# Reading a nanobody interface on holo-[acyl-carrier-protein] synthase

The target is holo-[acyl-carrier-protein] synthase from Ramlibacter, an enzyme that attaches a phosphopantetheine arm to acyl carrier protein. The site lies near the N-terminus of the chain shown, where helices and loops lead into a strand.

Target sequence: MTFDISKLTDPLAGISPAEARRLVRLGLDLVHIPRIQESLERHGAAFERKLFSAAEIAYANASPAHRAARFAARFAAKEAVIKAVGLAEHGVSWREIEVVRDENGHCRLRLEGRTLALARERGTSELLLSLTHDGDYAAAVVAALSDKLGGSG

Starting nanobody, 121 residues: QVQLVESGGGLVQAGGSLRLSCAASGFTGILLVAWWYRQAPGKEREWVAAIFLGGGKTWYADSVKGRFTISRDNAKNTVYLQMNSLKPEDTAVYYCNVLVLGPDGLIEDYWGQGTQVTVSA

Predicted starting complex, target first:
């Protein structure tokens, strides 16, 4: 698989140059869709509820043909958040990182609980998300943005 | 060491053209975003043009829109500013500024030393 750098900057497509100045970190994750499918078949609904919100599960299950890809994209998004915020060694709950669809089908991120608190401690004021899939892979790119006050950084 | 080298400045008559270049070297990672800024004597540094180097999307300040074009050559890690229909008001030191995506995902911010553009009446 050849990964185009323009896809790495896709979460940035709708931001202004002023917003780009706020960029702190990017997180990227690539997930093999068949491997997610195998994991879901092996571990069942209790496993789904451990990693995904009720809304994420409902969205994935609404289309049997796309179920594995939808879960894989949400899995990739949660991993990308962990990387973009720098949470790998904090053992955060994956349910606290939610992919939310708006009425136009655009996806954004909602953080809650301990994960939200850690993101704020690290100066992250906003997260931007791009999801895609190609063939057997789902990919997520997350951009972490800071609010800079008083000339910091 | 990361270096941004601006070139292409100089003295030009009003109505003329110049092309600025900003060549980036010495970094590990990927150029994400580049800006051209300018600063005239006694004025604050101001943003002029920006480009996302991956997808090539561009933005311009109103004062230069239609006259200036930002572009890039990703193979050479070089960003350009084509300046046409130059006016005395464009006289300034022009600075290249880039964001680099490092191998750990961190964003690094680098500035060039600037190149002088002087537009005579």
């Amino acid at each position: 698989m050849t990964f185009d750098i323009s896809k790495l900057t896709d979460p940035l497509a709708g931001i202004s140059p002023a917003e780009a100045r706020r960029l702190v970190r990017l997180g990227l994750d690539l997930v093999h869709i068949p491997r997610i499918q195998e994991s879901l078949e092996r571990h069942g609904a209790a496993f789904e509820r451990k990693l995904f919100s009720a809304a994420e599960i409902a969205y994935a299950n609404a289309s049997p043909a796309h179920r594995a890809a939808r879960f894989a994209a949400r899995f990739a998004a949660k991993e990308a958040v962990i990387k973009a915020v720098g949470l790998a060694e904090h053992g955060v709950s994956w349910r606290e990182i939610e992919v939310v669809r708006d009425e136009n089908g655009h996806c954004r991120l909602r953080l809650e609980g301990r994960t939200l608190a850690l993101a704020r401690e690290r100066g992250t004021s906003e997260l931007l998300l791009s999801l895609t899939h190609d063939g057997d892979y789902a990919a997520a790119v997350v951009a972490a943005l800071s609010d800079k006050l008083g000339g910091s950084g | 060491q990361v270096q941004l080298v601006e070139s292409g400045g100089g003295l030009v008559q009003a109505g003329g053209s110049l092309r600025l270049s900003c060549a980036a070297s010495g970094f590990t990672g990927i150029l994400l975003v580049a800006w051209w800024y300018r600063q005239a004597p006694g004025k604050e540094r101001e943003w002029v043009a920006a480009i996302f180097l991956g997808g090539g999307k561009t933005w311009y300040a109103d004062s230069v829109k239609g006259r200036f074009t930002i572009s890039r050559d990703n193979a050479k890690n070089t960003v350009y500013l084509q300046m046409n229909s130059l006016k005395p008001e464009d006289t300034a030191v022009y600075y290249c500024n880039v964001l680099v995506l490092g191998p750990d995902g961190l964003i690094e911010d680098y500035w060039g030393q600037g190149t002088q553009v002087t537009v005579s009446a």

Numbering is sequential along each chain, without an antibody scheme. The target's helices offer Ile5, Leu8, Thr9, Leu12, Pro17, Ala20 and Arg21, its loops Ile15, Ser16 and Leu23, and its strand Val24, Arg25 and Leu26.

Every structure and outcome here is a computed prediction, with no laboratory measurement behind it. All substitutions are in the binder. Each mutant is built from and compared with the reference, the best design so far.

## 1. Positions 101 and 108

In CDR3, Leu101 rests against target Leu26, while Glu108 has no lasting contact. What do L101V and E108N do?

The calculation favors the mutant, which becomes the reference. Val101 still meets target Leu26, Asn108 stays clear of the interface, and binder Leu32 gains target Leu12. A shorter hydrophobic side chain may let the surfaces settle together, but neither substitution can be credited alone.

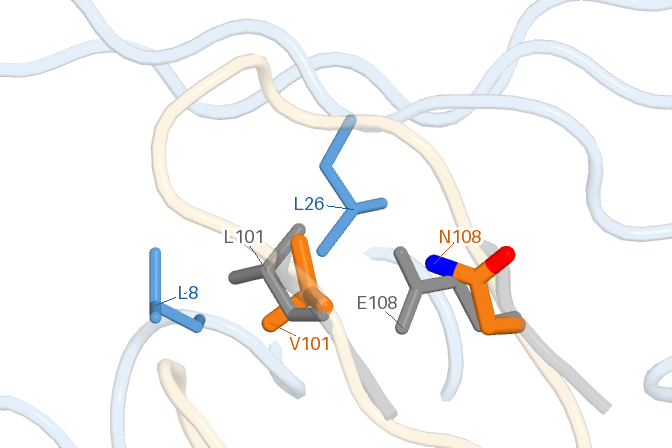
L101V and E108N with target Leu8 and Leu26, showing old side chains in gray, new ones in orange and target residues in blue. Each close-up shows one of several predicted models, with close polar atoms joined by dashes; the text follows the consensus of the predictions, so the two can differ.

## 2. Positions 32 and 105

Leu32 in CDR1 lies against target Leu12 and Leu26, and Gly105 in CDR3 shares a backbone hydrogen bond with that same Leu26. How does L32D with G105D fare?

It is strongly disfavored, and no reliable complex emerges. Burying a carboxylate among leucines is probably costly, and replacing the glycine may also strain CDR3.

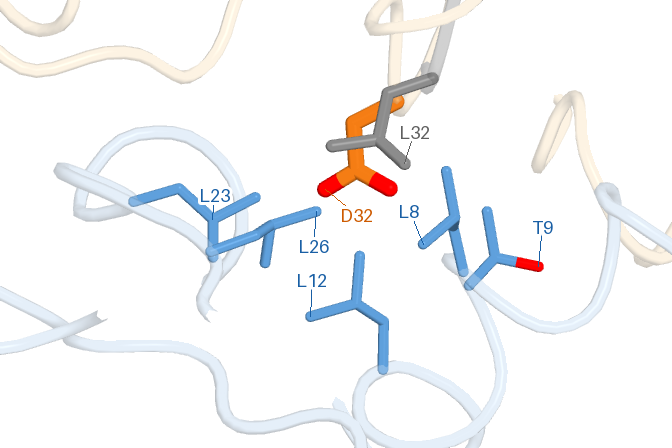
L32D overlaid on the reference pose, with target Leu12, Leu23 and Leu26.

## 3. Positions 50 and 106

Ala50 in CDR2 sits on target Pro17, and Leu106 in CDR3 on target Arg25. What follows from A50W and L106Q?

The calculation heavily disfavors the pair. The binder shifts, and neither new residue holds a contact. Binder Trp35 loses target Pro17, and binder Phe52 loses target Ile15 and Ala20. Tryptophan may be too bulky for the space alanine filled.

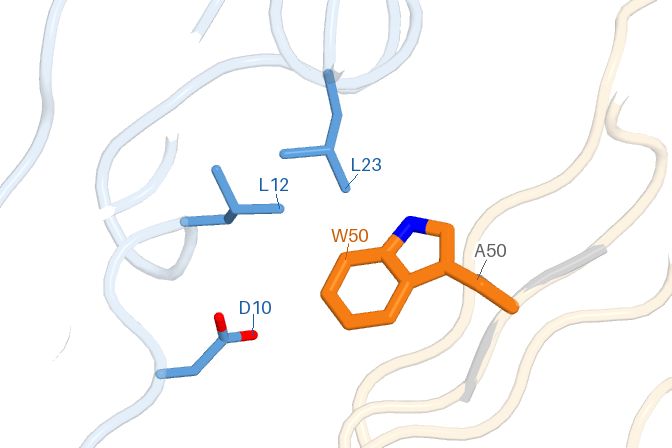
A50W with the previous binder overlaid on the new pose, near target Asp10, Leu12 and Leu23.

## 4. Positions 99 and 106

Leu99 in CDR3 only grazes target Ala20 and Leu23, while Leu106 covers target Arg25. What is the effect of L99G and L106N?

This mutant is disfavored by a wide margin and cannot be placed with confidence. Both substitutions remove nonpolar surface, and glycine may loosen the loop as well.

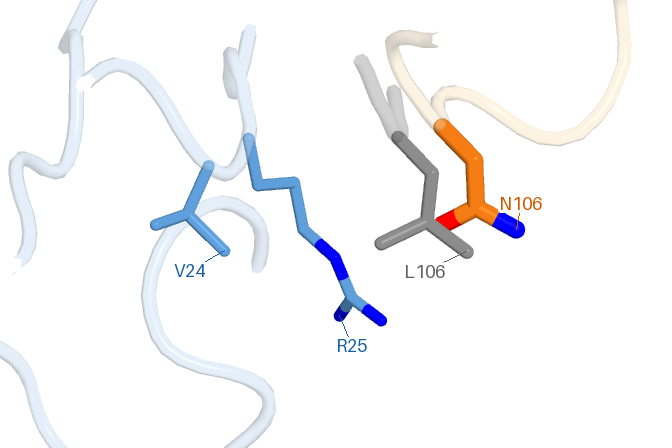
L106N overlaid on the reference pose, beside target Val24 and Arg25.

## 5. Positions 52 and 99

Phe52 in CDR2 nestles among target Leu12, Ile15 and Ala20, and Leu99 brushes target Ala20 and Leu23. How do F52P and L99Y compare?

The calculation disfavors them. Tyr99 lies against target Arg21 and hydrogen-bonds to its side chain and backbone, and binder Trp59 gains target Gly14, Ile15 and Ser16. However, Pro52 holds no contact, binder Trp35 leaves target Pro17, and binder Lys57 loses its bond to target Ala13. The gains apparently fail to repay the lost hydrophobic packing.

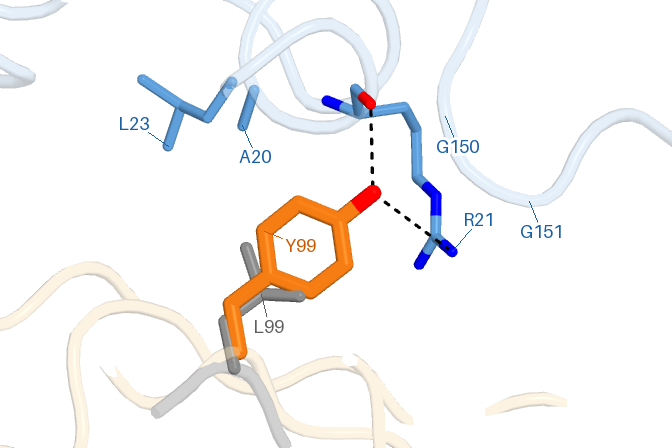
L99Y with target Ala20, Arg21 and Leu23.

## 6. Positions 59, 101 and 109

Trp59 in CDR2 touches target Pro17, Val101 touches target Leu26, and Asp109 in CDR3 forms a salt bridge with target Arg21. What happens with W59F, V101A and D109Y?

The trio is sharply disfavored, leaving the binding mode uncertain. Losing the charge pair is a plausible cause, though the smaller side chains at 59 and 101 could contribute.

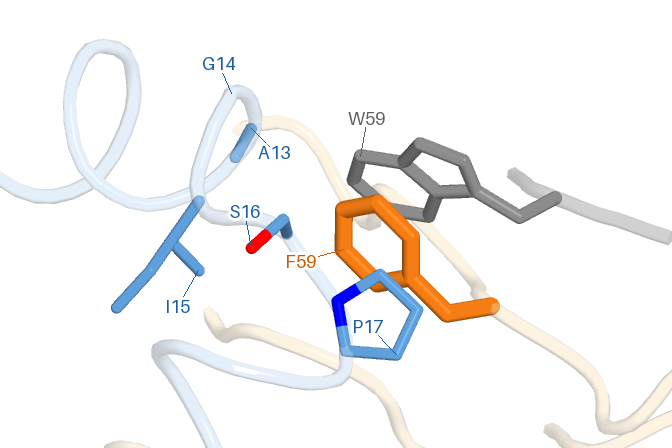
W59F beside the target stretch from Ala13 to Pro17.

## 7. Positions 52 and 105

Phe52 contacts target Leu12, Ile15 and Ala20, and Gly105 pairs with the backbone of target Leu26. Where do F52Y and G105N lead?

The calculation strongly disfavors this mutant. Asn105 keeps the backbone bond and adds packing on target Arg25 and Leu26. Tyr52 retains target Leu12 and hydrogen-bonds to target Asp10, but leaves Ile15 and Ala20, while binder Ile30 loses target Ile5. The hydroxyl may draw the ring out of its nonpolar seat.

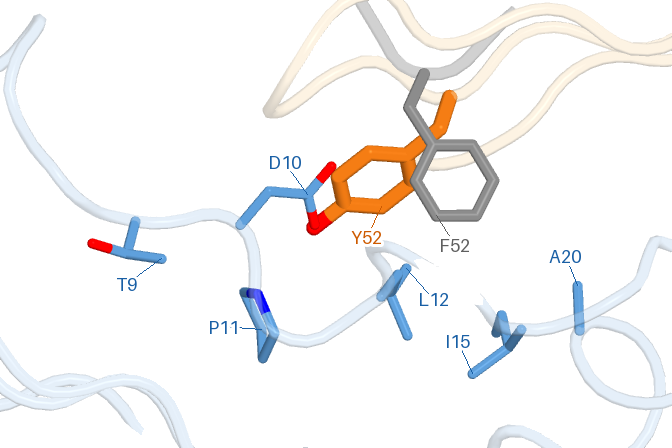
F52Y with target Asp10, Leu12, Ile15 and Ala20.

## 8. Positions 52, 59 and 97

Phe52 occupies the patch beside target Leu12, Trp59 meets target Pro17, and Asn97 in CDR3 hydrogen-bonds to target Arg21. What do F52K, W59F and N97V bring?

They are heavily disfavored, with no dependable pose. Lysine would bring charge into a hydrophobic patch, and valine's side chain cannot hydrogen-bond to arginine. Either could be responsible, and the role of Phe59 is unresolved.

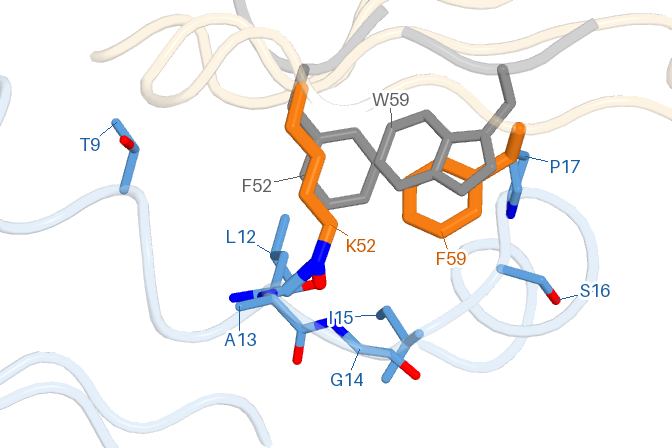
F52K and W59F with target Leu12, Ile15 and Pro17.

## 9. Positions 35, 57 and 101

Trp35 in CDR1 spans target Pro17, Ala20 and Arg21. Lys57 in CDR2 bonds to the backbone of target Ala13, and Val101 touches target Leu26. How are W35Q, K57M and V101W judged?

The calculation disfavors them greatly and finds no convincing arrangement. Glutamine gives up a broad ring, methionine lacks a side-chain hydrogen-bond donor, and tryptophan may crowd the strand.

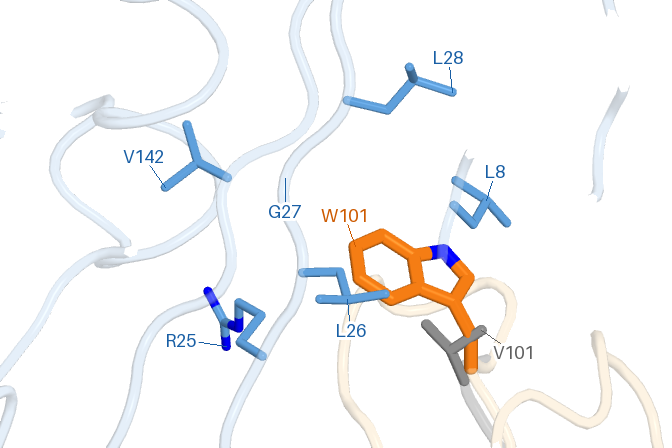
V101W overlaid on the reference pose, near target Leu8, Arg25, Leu26 and Leu28.

## 10. Positions 55, 57 and 58

Within CDR2, Gly55 skims target Ser6 and Thr9, Lys57 bonds to the backbone of target Ala13, and Thr58 has no stable partner. What comes of G55N, K57R and T58A?

This set is favored by the calculation and becomes the reference. Arg57 preserves the bond, Asn55 just reaches target Thr9, and Ala58 remains out of contact. Binder Leu32 loses target Leu12, and framework Trp47 loses target Pro17. The contacts do not explain the improvement.

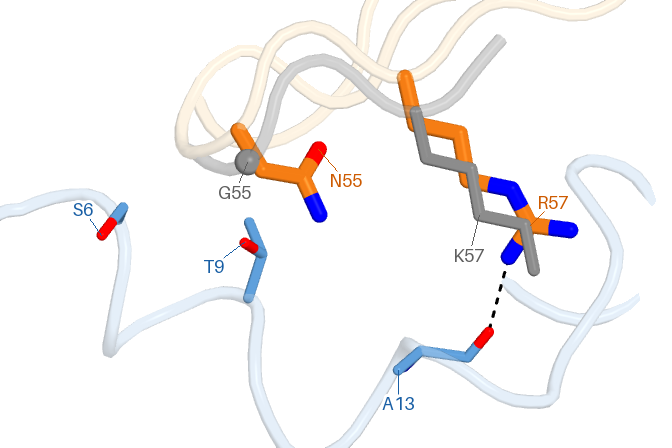
K57R and G55N with target Ser6, Thr9 and Ala13.

## 11. Positions 33, 35 and 52

Val33 in CDR1 grazes target Ala20, Trp35 covers target Pro17, Ala20 and Arg21, and Phe52 now meets target Leu12, Pro17 and Ala20. What results from V33E, W35I and F52W?

The mutant is strongly disfavored. Glu33 makes only glancing contact, and Ile35 keeps only target Arg21. Trp52 lies along target Leu12, Ala13 and Ile15, bonding to the backbone of the latter pair. Binder Trp47 regains target Pro17, and binder Trp59 adds target Ala13 and Ile15. These additions seem not to replace the close aromatic cover that 35 and 52 gave target Pro17 and Ala20.

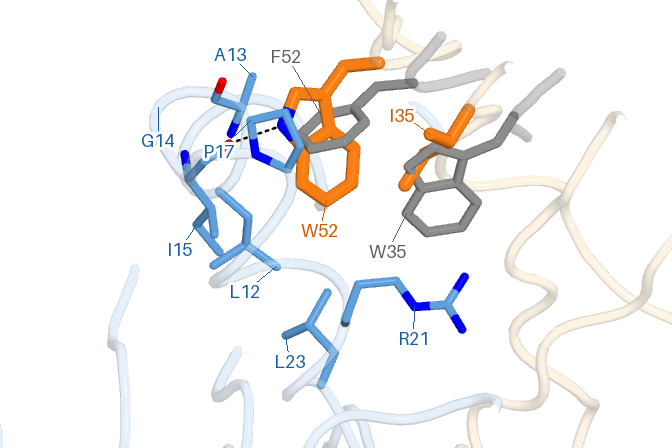
F52W and W35I with target Leu12, Ala13, Ile15, Pro17 and Arg21.

## 12. Positions 54 and 109

Gly54 in CDR2 lightly touches target Ile5, Ser6 and Thr9, and Asp109 pairs with target Arg21. What does the calculation make of G54T and D109G?

It disfavors them severely, giving no trustworthy complex. Glycine cannot form the salt bridge, and threonine may crowd the helix or distort CDR2.

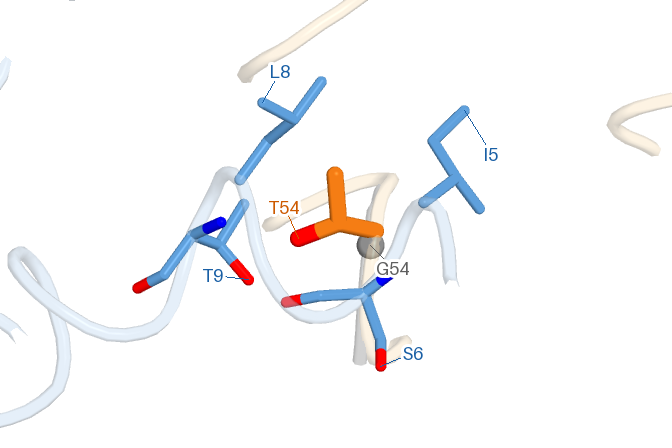
G54T overlaid on the reference pose, facing target Ile5, Ser6 and Thr9.

## 13. Positions 32, 55 and 106

Leu32 contacts target Leu26, Asn55 brushes target Thr9, and Leu106 rests on target Arg25. How do L32F, N55S and L106I perform?

The combination is heavily disfavored. Phe32 reaches target Thr9, Leu23 and Leu26, Ser55 hydrogen-bonds to target Asp10, and Ile106 keeps target Arg25. Binder Ile107 gains target Leu26, but binder Phe52 loses target Ala20. That loss may matter, though the contacts hardly account for so large a drop.

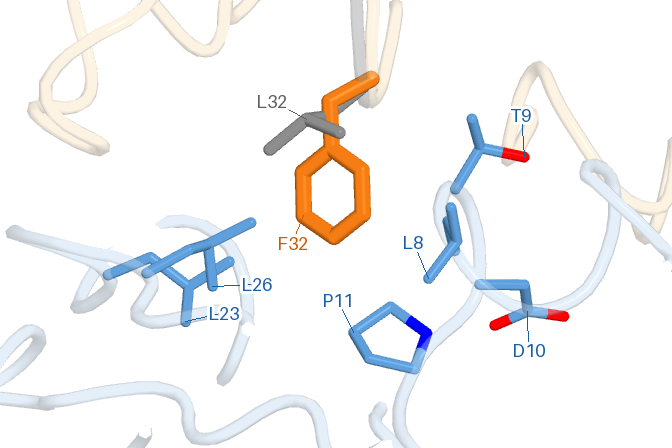
L32F with target Thr9, Leu23 and Leu26.

## 14. Positions 99 and 106

Leu99 still skims target Ala20 and Leu23, and Leu106 lies on target Arg25. What about L99I with L106S?

The calculation strongly disfavors the pair, and the binder's placement is unresolved. Serine probably covers too little of the arginine, although isoleucine's branching could also disturb CDR3.

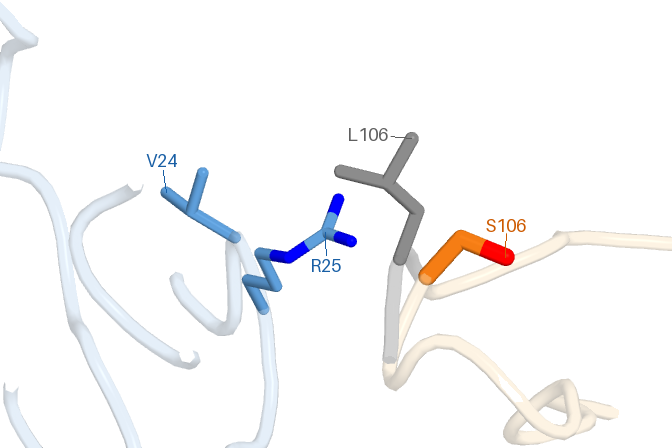
L106S beside target Val24 and Arg25.

## 15. Positions 59 and 106

Trp59 sits against target Pro17, and Leu106 against target Arg25. What changes with W59Y and L106F?

The calculation favors this mutant, making it the reference. Tyr59 and Phe106 each keep their predecessor's partner. Aromatic faces suit proline rings and can stack on arginine, so either substitution might improve the fit.

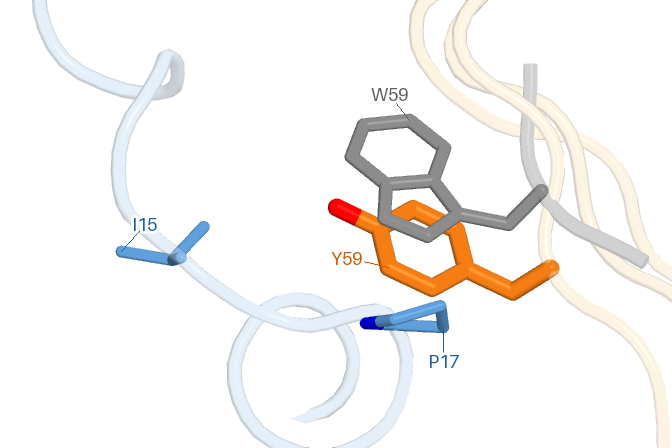
W59Y with target Ile15 and Pro17.

## 16. Positions 97, 106 and 109

Asn97 and Asp109 both engage target Arg21, while Phe106 lies on target Arg25. What is the verdict on N97Q, F106Y and D109Q?

They are disfavored by a large margin, and no credible pose remains. Gln109 removes the charge and Gln97 lengthens a hydrogen-bonding side chain, probably upsetting the hold on Arg21. The effect of Tyr106 cannot be separated out.

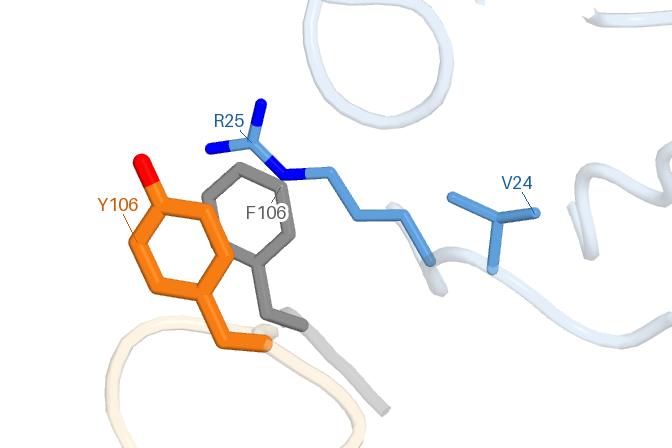
F106Y overlaid on the reference pose, with target Val24 and Arg25.

## What this target wants from a binder

Mutant 15 is the best design overall, carrying G55N, K57R, T58A, W59Y, L101V, L106F and E108N. The calculation strongly favors it over the start and predicts its interface confidently.

Final sequence: QVQLVESGGGLVQAGGSLRLSCAASGFTGILLVAWWYRQAPGKEREWVAAIFLGNGRAYYADSVKGRFTISRDNAKNTVYLQMNSLKPEDTAVYYCNVLVVGPDGFINDYWGQGTQVTVSA

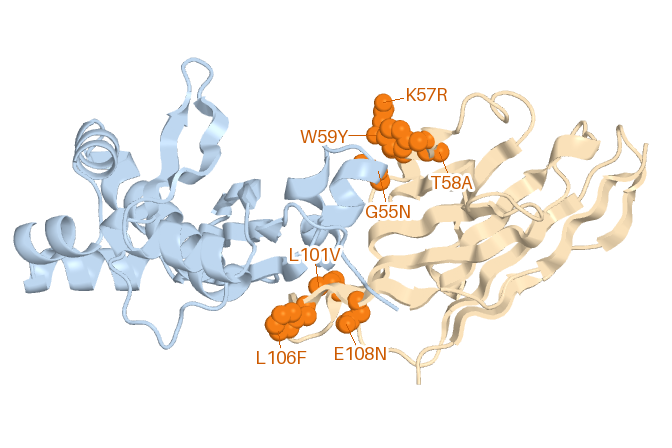
The final complex, with the target in pale blue, the binder in pale orange and side chains that differ from the start as orange spheres.

On the helical side, the predictions favor aromatic and nonpolar cover. Binder Trp35, a small Ala50 and Tyr59 surround target Pro17. Binder Phe52 spreads across target Leu12, Ile15, Ser16, Pro17 and Ala20, and binder Ile30 meets target Ile5. Target Arg21 is matched by the amide of Asn97 and the negative charge of Asp109.

Along the strand, they favor backbone pairing supported by hydrophobic side chains. Binder Gly105 and Ile107 hydrogen-bond to target Leu26 and Val24 respectively, and the backbone of binder Asp104 bonds to target Arg25. A compact Val101 rests on target Leu26, Phe106 on Arg25, and Ile107 on Leu23, Val24 and Arg25.

The predictions argue against charge at binder position 32, bulk at 50, small polar residues at 106, and replacing Trp35, Phe52, Asn97 or Asp109. Every mutant changes several positions, so these assignments remain inferences. Extra contacts alone are a poor guide, as several mutants gain hydrogen bonds yet are disfavored while losing packing around target Ala20.